Scientist: The target is a DUF4406 domain-containing protein: MKRIYLAGPMTGLPDFNYPAFHAEAARLRQLGYHVENPAENPAPACGTWAGYMRLALVQLVTCDSIALLPGWIHSKGARLEFTVAKNLGMRAIDASQITEPARAAA

The starting binder is a nanobody: ELQLVESGGGLVQAGGSLTVSCAASGFTMSDDLMHWSRQAPGKERELVATIDSEGLIYYADTVKGRFTISRDNAKNTLYLQMNSLKPEDTAMYYCARTDDDDGNKEYWGQGTQVTVSG

This is the structural model for those sequences.
Amino acid sequence: MKRIYLAGPMTGLPDFNYPAFHAEAARLRQLGYHVENPAENPAPACGTWAGYMRLALVQLVTCDSIALLPGWIHSKGARLEFTVAKNLGMRAIDASQITEPARAAA
Amino acid sequence: ELQLVESGGGLVQAGGSLTVSCAASGFTMSDDLMHWSRQAPGKERELVATIDSEGLIYYADTVKGRFTISRDNAKNTLYLQMNSLKPEDTAMYYCARTDDDDGNKEYWGQGTQVTVSG
């Protein structure tokens, strides 16, 4: 596990839940992981959910793992990302369970 | 009229096994995202396992390898087979149906209590 995509709920939460995404990204980066955090993405020109999802999916497919924030099951976007990740053979893990420092692949 | 009714909870020794069930009425379970969640005393409710309309399954890391989610479409019933139970698995176990929106609308059962001693 080297390159992690963060997935979780945004829509309908205070500040789009960005503080939770940024906090977890910072924590995982301090553990030595490369983290793709969709909360850092610029707004797409179209401003639509599909536009955000296109940016997110480009990030996702560069990762070997998807880390799931609490409440992801209630998010249409996170569920789509999970489905893509699983069909691509990516590791899926609860973000909170990633507590060990990153290690070089053997 | 949507209903989810959990059953099969009880007291079990650590290392033991238990299966809980969720009978659904008012919708076709195989068309929806179904999940088990649990809430221990003094803790927030946590996701345990999911199964979607295509049969794609997710397990929380704390139960992976020990729990198995399944459904019986003929009986419209969701199952959670729990093996190698630990005291930390003690909780109220809820069956739920999640809608397709990023909204908050979910249908929940009343729960069934699982207590793991030892």
């Amino acid at each position: 596990m080297k390159r992690i995509y963060l997935a979780g709920p945004m829509t309908g939460l205070p500040d789009f839940n960005y503080p939770a995404f940024h906090a977890e990204a910072a924590r995982l980066r301090q553990l030595g992981y490369h983290v793709e955090n969709p909360a850092e993405n610029p707004a797409p020109a179209c401003g639509t959910w599909a536009g955000y999802m296109r940016l997110a999916l480009v990030q996702l497919v560069t990762c070997d793992s998807i880390a799931l924030l609490p409440g992801w099951i209630h998010s249409k976007g996170a569920r789509l990302e999970f489905t893509v990740a699983k069909n691509l053979g990516m590791r899926a893990i609860d973000a909170s369970q990633i507590t060990e420092p990153a290690r070089a692949a053997a | 009229e949507l209903q989810l009714v959990e059953s099969g909870g009880g007291l079990v020794q650590a290392g033991g096994s238990l299966t809980v069930s969720c009978a659904a009425s008012g919708f076709t379970m195989s068309d929806d995202l179904m999940h088990w969640s649990r809430q221990a005393p003094g803790k927030e409710r946590e996701l345990v396992a999911t199964i979607d309309s295509e049969g794609l399954i997710y397990y929380a890391d704390t139960v992976k390898g020990r729990f198995t989610i399944s459904r019986d479409n003929a009986k419209n019933t969701l199952y959670l087979q729990m093996n190698s139970l630990k005291p930390e698995d003690t909780a109220m176990y809820y069956c739920a149906r999640t809608d397709d929106d990023d909204g908050n609308k979910e249908y929940w059962g009343q729960g069934t209590q699982v207590t793991v001693s030892g």

How does it sit on the target?

Colleague: With each chain numbered sequentially, not by an antibody scheme, binder L33, L47 and T50 gather around target I73, and L47 also meets target W72. In CDR2, L56 lies against the target's helical F82, T83 and K86, while Y58 rests on target L68, W72, F82 and A92 and hydrogen-bonds to D94. Framework D61 and K64 add hydrogen bonds nearby, and CDR3's E106 makes one to target H74. These structures and all effects on binding are computed predictions, presumably sensible guesses, but not measurements.

Scientist: What does Y58D+T98I, in CDR2 and CDR3, do?

Colleague: The modelled interface deteriorates sharply, and the mutant has no reliable pose. Binder T98 only grazes target I73, H74 and R79, whereas Y58 is well embedded. Replacing that ring with a carboxylate beside target D94 is the likely problem, though the pair does not isolate it.

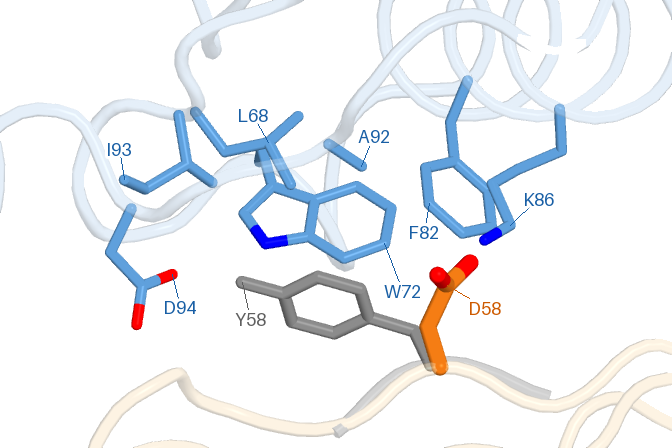
Y58D is laid onto the earlier pose beside target L68, W72, F82 and D94, with the old side chain gray, the new one orange and target residues blue. Each close-up shows one of several predicted models, with close polar atoms joined by dashes; some don't hold up in repeat predictions, and the text doesn't count them.

Scientist: And D102N in CDR3?

Colleague: The modelled interface is essentially unchanged. Neither the acid nor the amide holds a contact with the target. Binder T98 gains contact with target R79, but the starting design remains the running best.

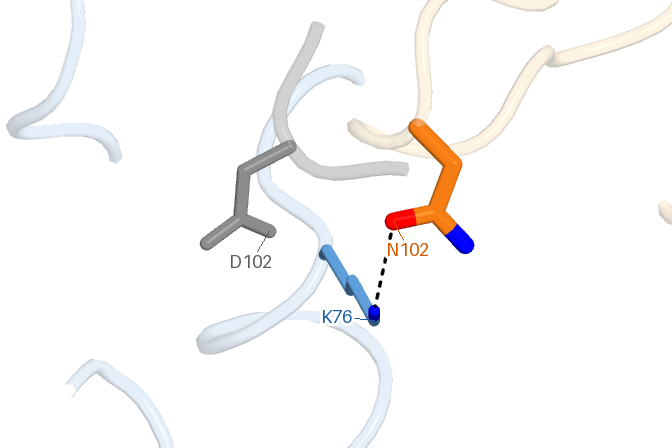
D102N is shown near target K76, with the old binder laid onto the new pose.

Scientist: How about L56H+D100W, in CDR2 and CDR3?

Colleague: With this pair the modelled interface deteriorates. A more polar ring replaces the leucine lying on target F82, T83 and K86, and a bulky indole replaces an aspartate that brushes target R79. The mutant cannot be placed with confidence, so its contacts are unknown.

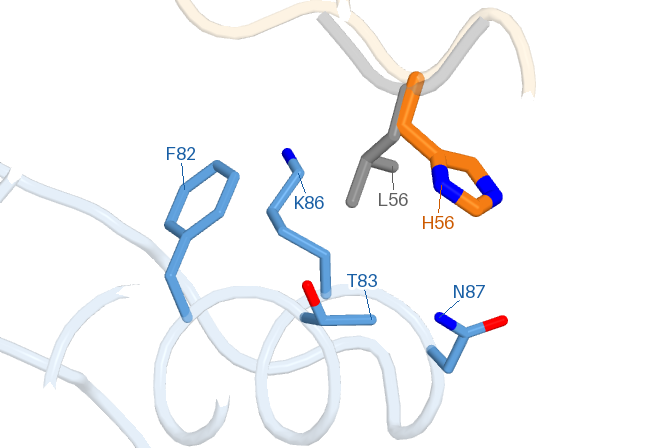
L56H is laid onto the earlier pose beside target F82, T83, K86 and N87.

Scientist: What about D100Y alone?

Colleague: The modelled interface deteriorates here too, again without a dependable pose. Although binder D100 scarcely reaches target R79, its negative charge may suit that arginine in a way an aromatic ring cannot.

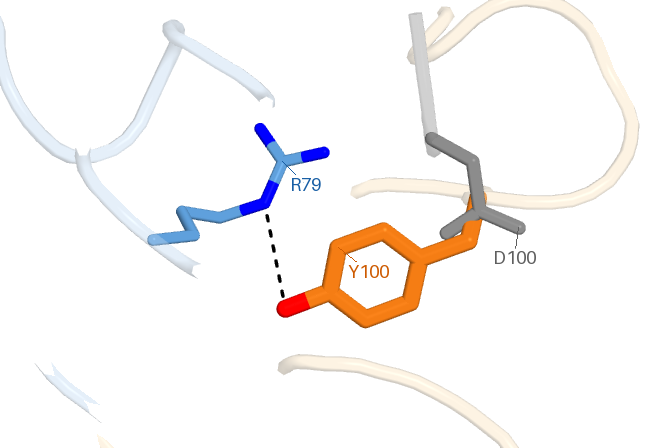
D100Y is shown with target R79.

Scientist: And D101N, next along the loop?

Colleague: It leaves the modelled interface about the same. The aspartate skims target K76 and the asparagine has no lasting contact, so this charge seems dispensable. The substitution is not kept.

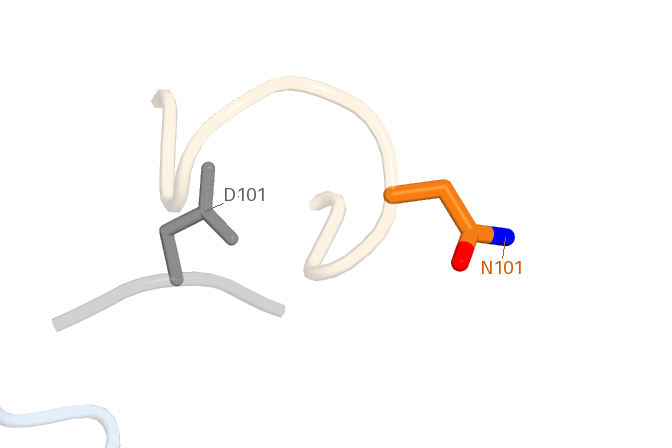
D101N is shown with the old binder laid onto the new pose and no target residue close enough to draw.

Scientist: What happens with T50L+Y58R, both in CDR2?

Colleague: The modelled interface deteriorates, and no trustworthy pose emerges. Leucine might crowd target I73, where the threonine rests, or arginine might fit poorly on the tyrosine's hydrophobic patch around target L68, W72 and F82. Either could be responsible.

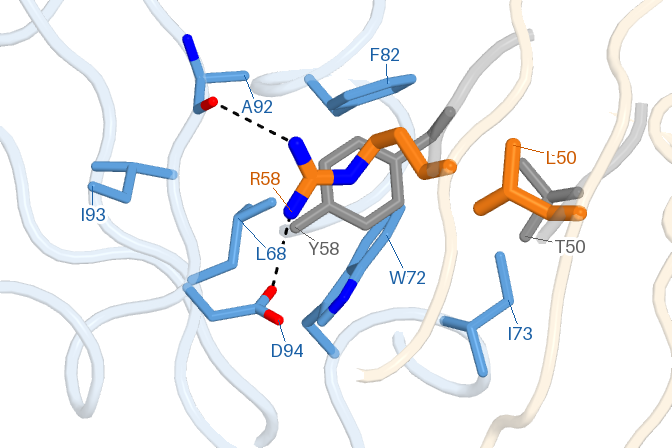
T50L+Y58R is shown with target L68, W72, I73, F82 and D94.

Scientist: What does M29S in CDR1 do?

Colleague: It improves the modelled interface and becomes the running best. Neither side chain steadily touches the target, so direct contacts do not explain this. Elsewhere, binder H35 now meets target I73 and binder N104 hydrogen-bonds to target R79, perhaps because the loops settle differently.

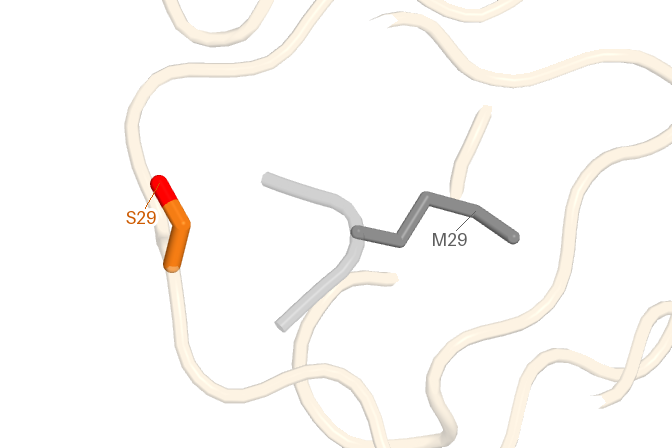
M29S is shown with the old binder laid onto the new pose and no target residue within drawing range.

Scientist: And L33F, also in CDR1?

Colleague: The modelled interface improves again, and F33 is carried forward. In the running best, leucine touches target I73 and R79; phenylalanine keeps both and reaches F82. The larger ring probably fills this space more completely. Binder Y58 also picks up target I93.

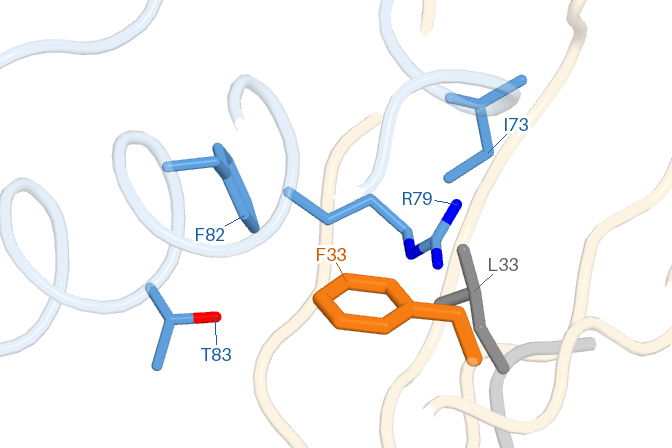
L33F is shown with target I73, R79, F82 and T83.

Scientist: What about F33N?

Colleague: That makes the modelled interface deteriorate badly, leaving no credible pose. A short, polar amide presumably cannot replace a ring spanning target I73, R79 and F82.

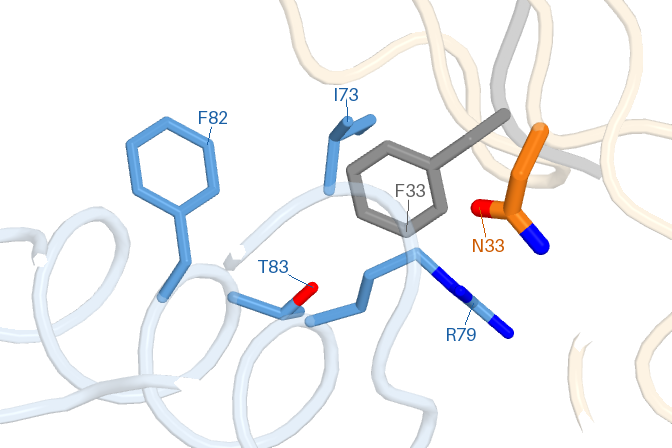
F33N is shown among target I73, R79, F82 and T83.

Scientist: Back in CDR2, how does L56N fare?

Colleague: The modelled interface improves, making this mutant the running best. Leucine lies against target T83 and K86, while asparagine keeps only K86. Binder D52 now hydrogen-bonds to target T83, binder F33 reaches target W72, and binder D61 no longer sits close to the like charge of target D94. Removing the leucine may free the threonine for a polar partner.

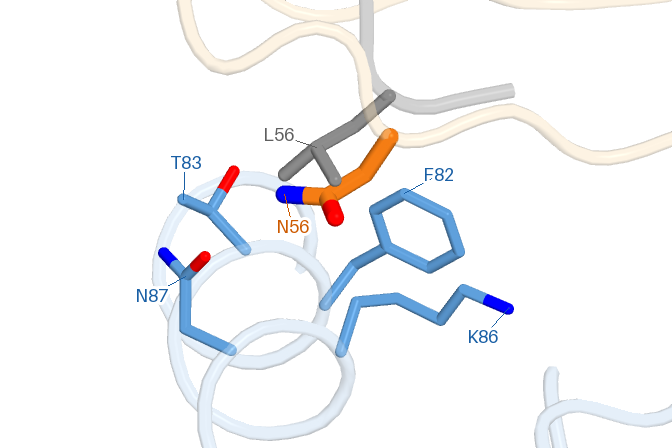
L56N is shown with target F82, T83, K86 and N87.

Scientist: And N56E?

Colleague: The modelled interface deteriorates steeply. Glutamate touches target K86 as asparagine does, but forms no salt bridge, and binder D61 is again close to target D94. Extra negative charge near binder D52 and E54 may be costly, though the contacts hardly explain so large a drop.

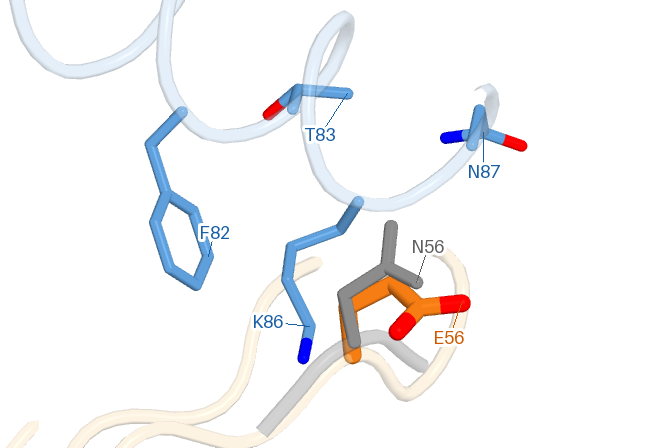
N56E is shown beside target F82, T83, K86 and N87.

Scientist: What does F33Y do?

Colleague: The modelled interface deteriorates. Tyrosine stays against target R79 and hydrogen-bonds to its backbone and to T83, but gives up phenylalanine's contacts with target W72, I73 and F82. Satisfying the hydroxyl seems to pull the ring off its hydrophobic seat, and a new contact between binder N104 and target K76 does not compensate.

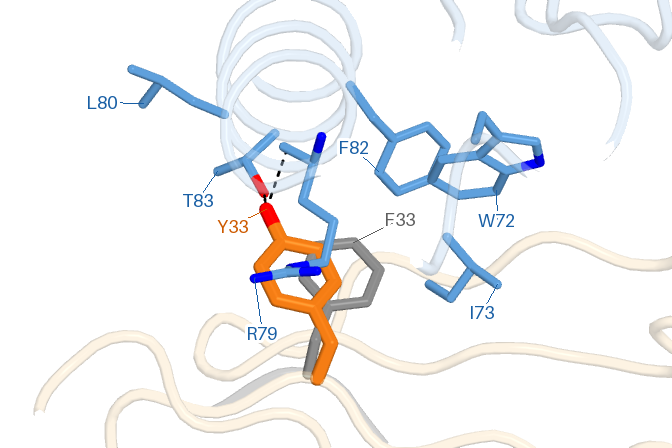
F33Y is shown with target W72, I73, R79, F82 and T83.

Scientist: How about E54F+T98I, in CDR2 and CDR3?

Colleague: Together they improve the modelled interface, and both join the running best. Binder E54 hardly reaches target T83 and N87, whereas F54 lies against both. Binder I98 keeps the threonine's contact with target R79 and adds I73. Each plausibly buries more nonpolar surface, but neither can be credited alone. The gain comes although binder Y58 loses target A92, I93 and a hydrogen bond to the D94 backbone.

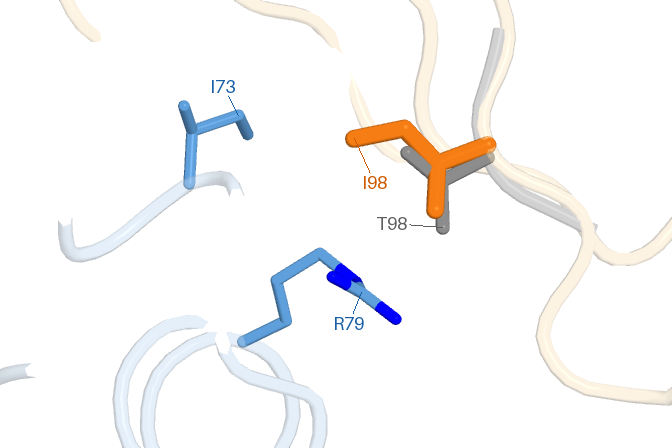
T98I is shown with target I73 and R79.

Scientist: And D52Q in CDR2?

Colleague: Here the modelled interface deteriorates. Glutamine keeps the hydrogen bond to target T83 and also presses against it, and binder Y58 recovers its lost contacts, but binder F54 leaves target N87. The longer side chain may displace the neighboring ring.

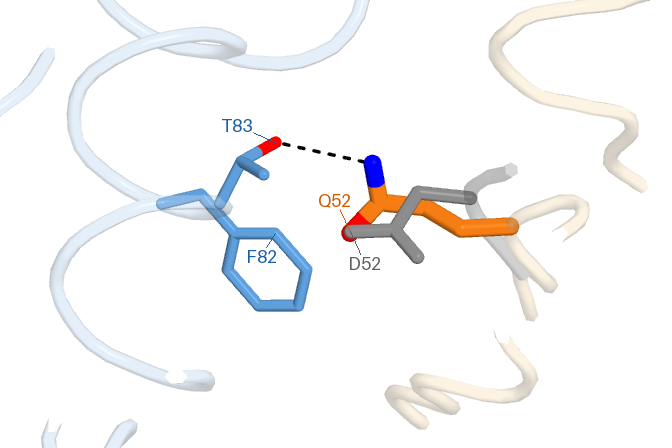
D52Q is shown with target F82 and T83.

Scientist: What happens on reverting with F33L?

Colleague: A large deterioration of the modelled interface follows. Leucine holds target R79 but loses W72, I73 and F82. Binder T50, F54 and I98 also lose target I73, N87 and R79, respectively, suggesting that the phenylalanine helps seat the surrounding side chains.

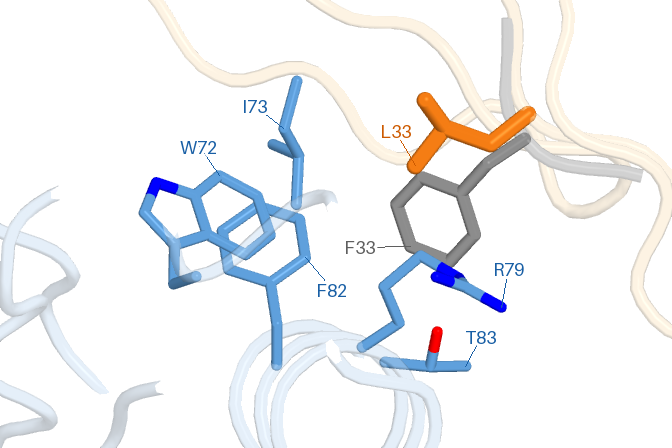
F33L is shown among target W72, I73, R79, F82 and T83.

Scientist: What about Y58D+N104G, in CDR2 and CDR3?

Colleague: This mutant's modelled interface deteriorates. Binder D58 retains target F82 but loses L68, W72 and the hydrogen bond to D94, whose negative charge it now faces. Binder G104 merely brushes target R79, where asparagine hydrogen-bonds to both R79 and the target H74 backbone. Both losses could contribute.

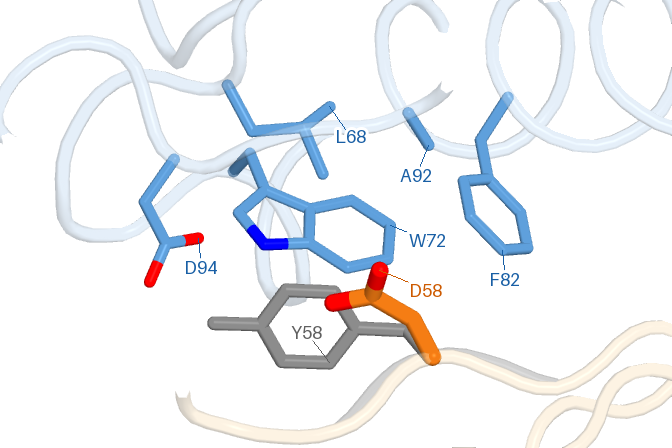
Y58D is shown with target L68, W72, F82, A92 and D94.

Scientist: And I98D in CDR3?

Colleague: The modelled interface deteriorates. Aspartate forms a salt bridge with target R79 in place of isoleucine's packing against target I73 and R79. The ion pair apparently does not repay the lost nonpolar contact and the cost of stripping water from a charge.

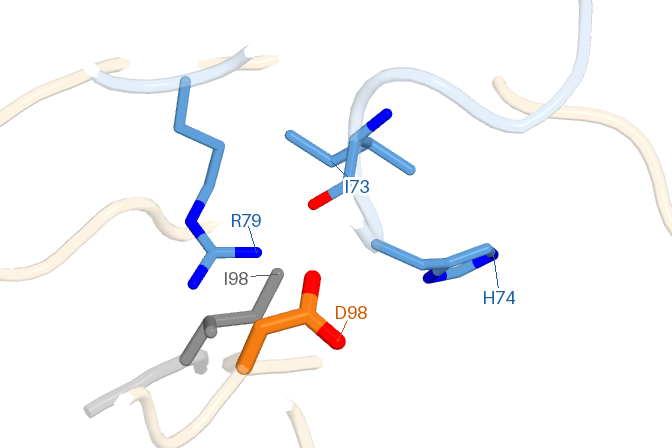
I98D is shown beside target I73 and R79.

Scientist: How does the reversion N56L fare?

Colleague: It makes the modelled interface deteriorate severely. Leucine touches target F82 and T83 as well as K86, and binder Y58 regains some contacts. However, binder D52 loses its hydrogen bond to target T83, and binder F54 loses target T83 and N87. Leucine seems to gain its contacts at its neighbors' expense.

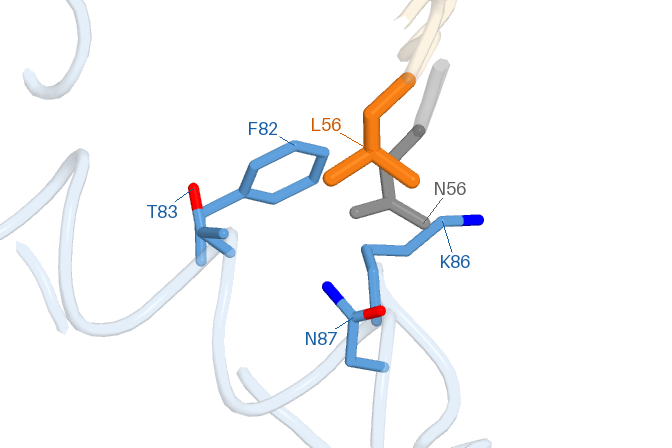
N56L is shown with target F82, T83, K86 and N87.

Scientist: And Y58F?

Colleague: The modelled interface holds about level. Phenylalanine loses the hydrogen bond to target D94 but still lies against L68, W72, F82 and D94, adding A92 and I93, while binder N56 gains target F82. The ring therefore seems to matter more than the hydroxyl. The running best keeps Y58.

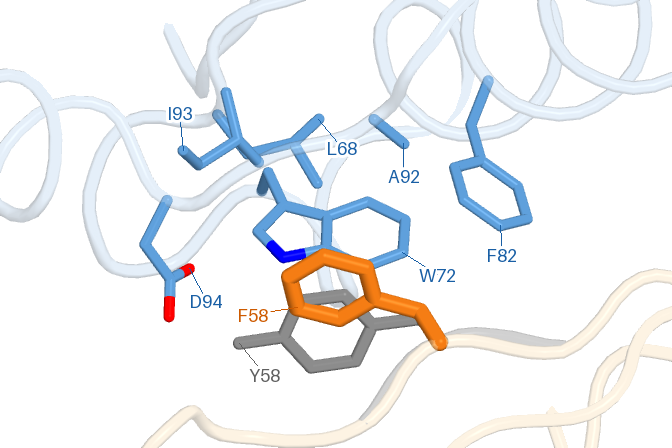
Y58F is shown with target L68, W72, F82, A92, I93 and D94.

Scientist: Which design comes out best overall?

Colleague: The one carrying M29S+L33F+E54F+L56N+T98I. Its modelled interface is greatly improved over the start and is predicted with confidence. Its sequence is: ELQLVESGGGLVQAGGSLTVSCAASGFTSSDDFMHWSRQAPGKERELVATIDSFGNIYYADTVKGRFTISRDNAKNTLYLQMNSLKPEDTAMYYCARIDDDDGNKEYWGQGTQVTVSG

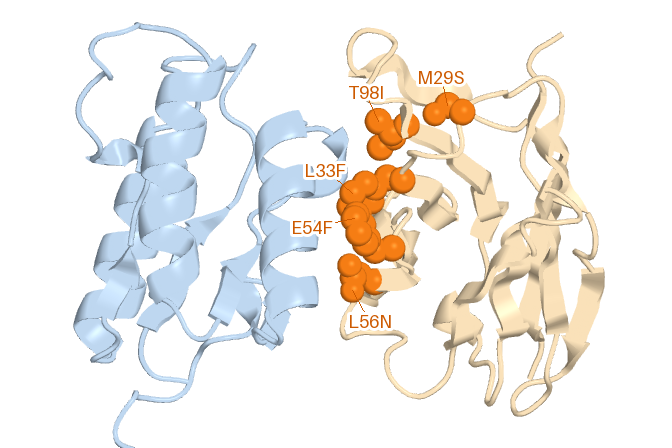
The whole final complex is shown with the target pale blue, the binder pale orange and side chains that differ from the start as orange spheres.

Scientist: So what does this target want from a binder?

Colleague: The predictions favor nonpolar cover over target W72, I73 and F82. Binder position 33 does best with phenylalanine, ahead of leucine, asparagine and tyrosine, with binder H35, L47 and T50 also surrounding target I73. Position 58 appears to need an aromatic ring, either tyrosine or phenylalanine. Binder F54 and I98, favored as a pair, extend the packing to target T83 and N87 and across target I73 and R79.

Around that core, the predictions favor short polar side chains: binder D52 bonded to target T83, a neutral N56 beside target K86, and D100 in a salt bridge with target R79. Binder N104 hydrogen-bonds to target R79 and the H74 backbone, and binder E106 to H74 itself. Serine is preferred to methionine at binder position 29, apparently indirectly.

They disfavor acids at binder positions 56 and 98, even with a positive target residue nearby, and probably either charge at 58. They also count against tyrosine at 100, and against leucine at 56 or glutamine at 52, which gain contacts of their own while their neighbors lose theirs.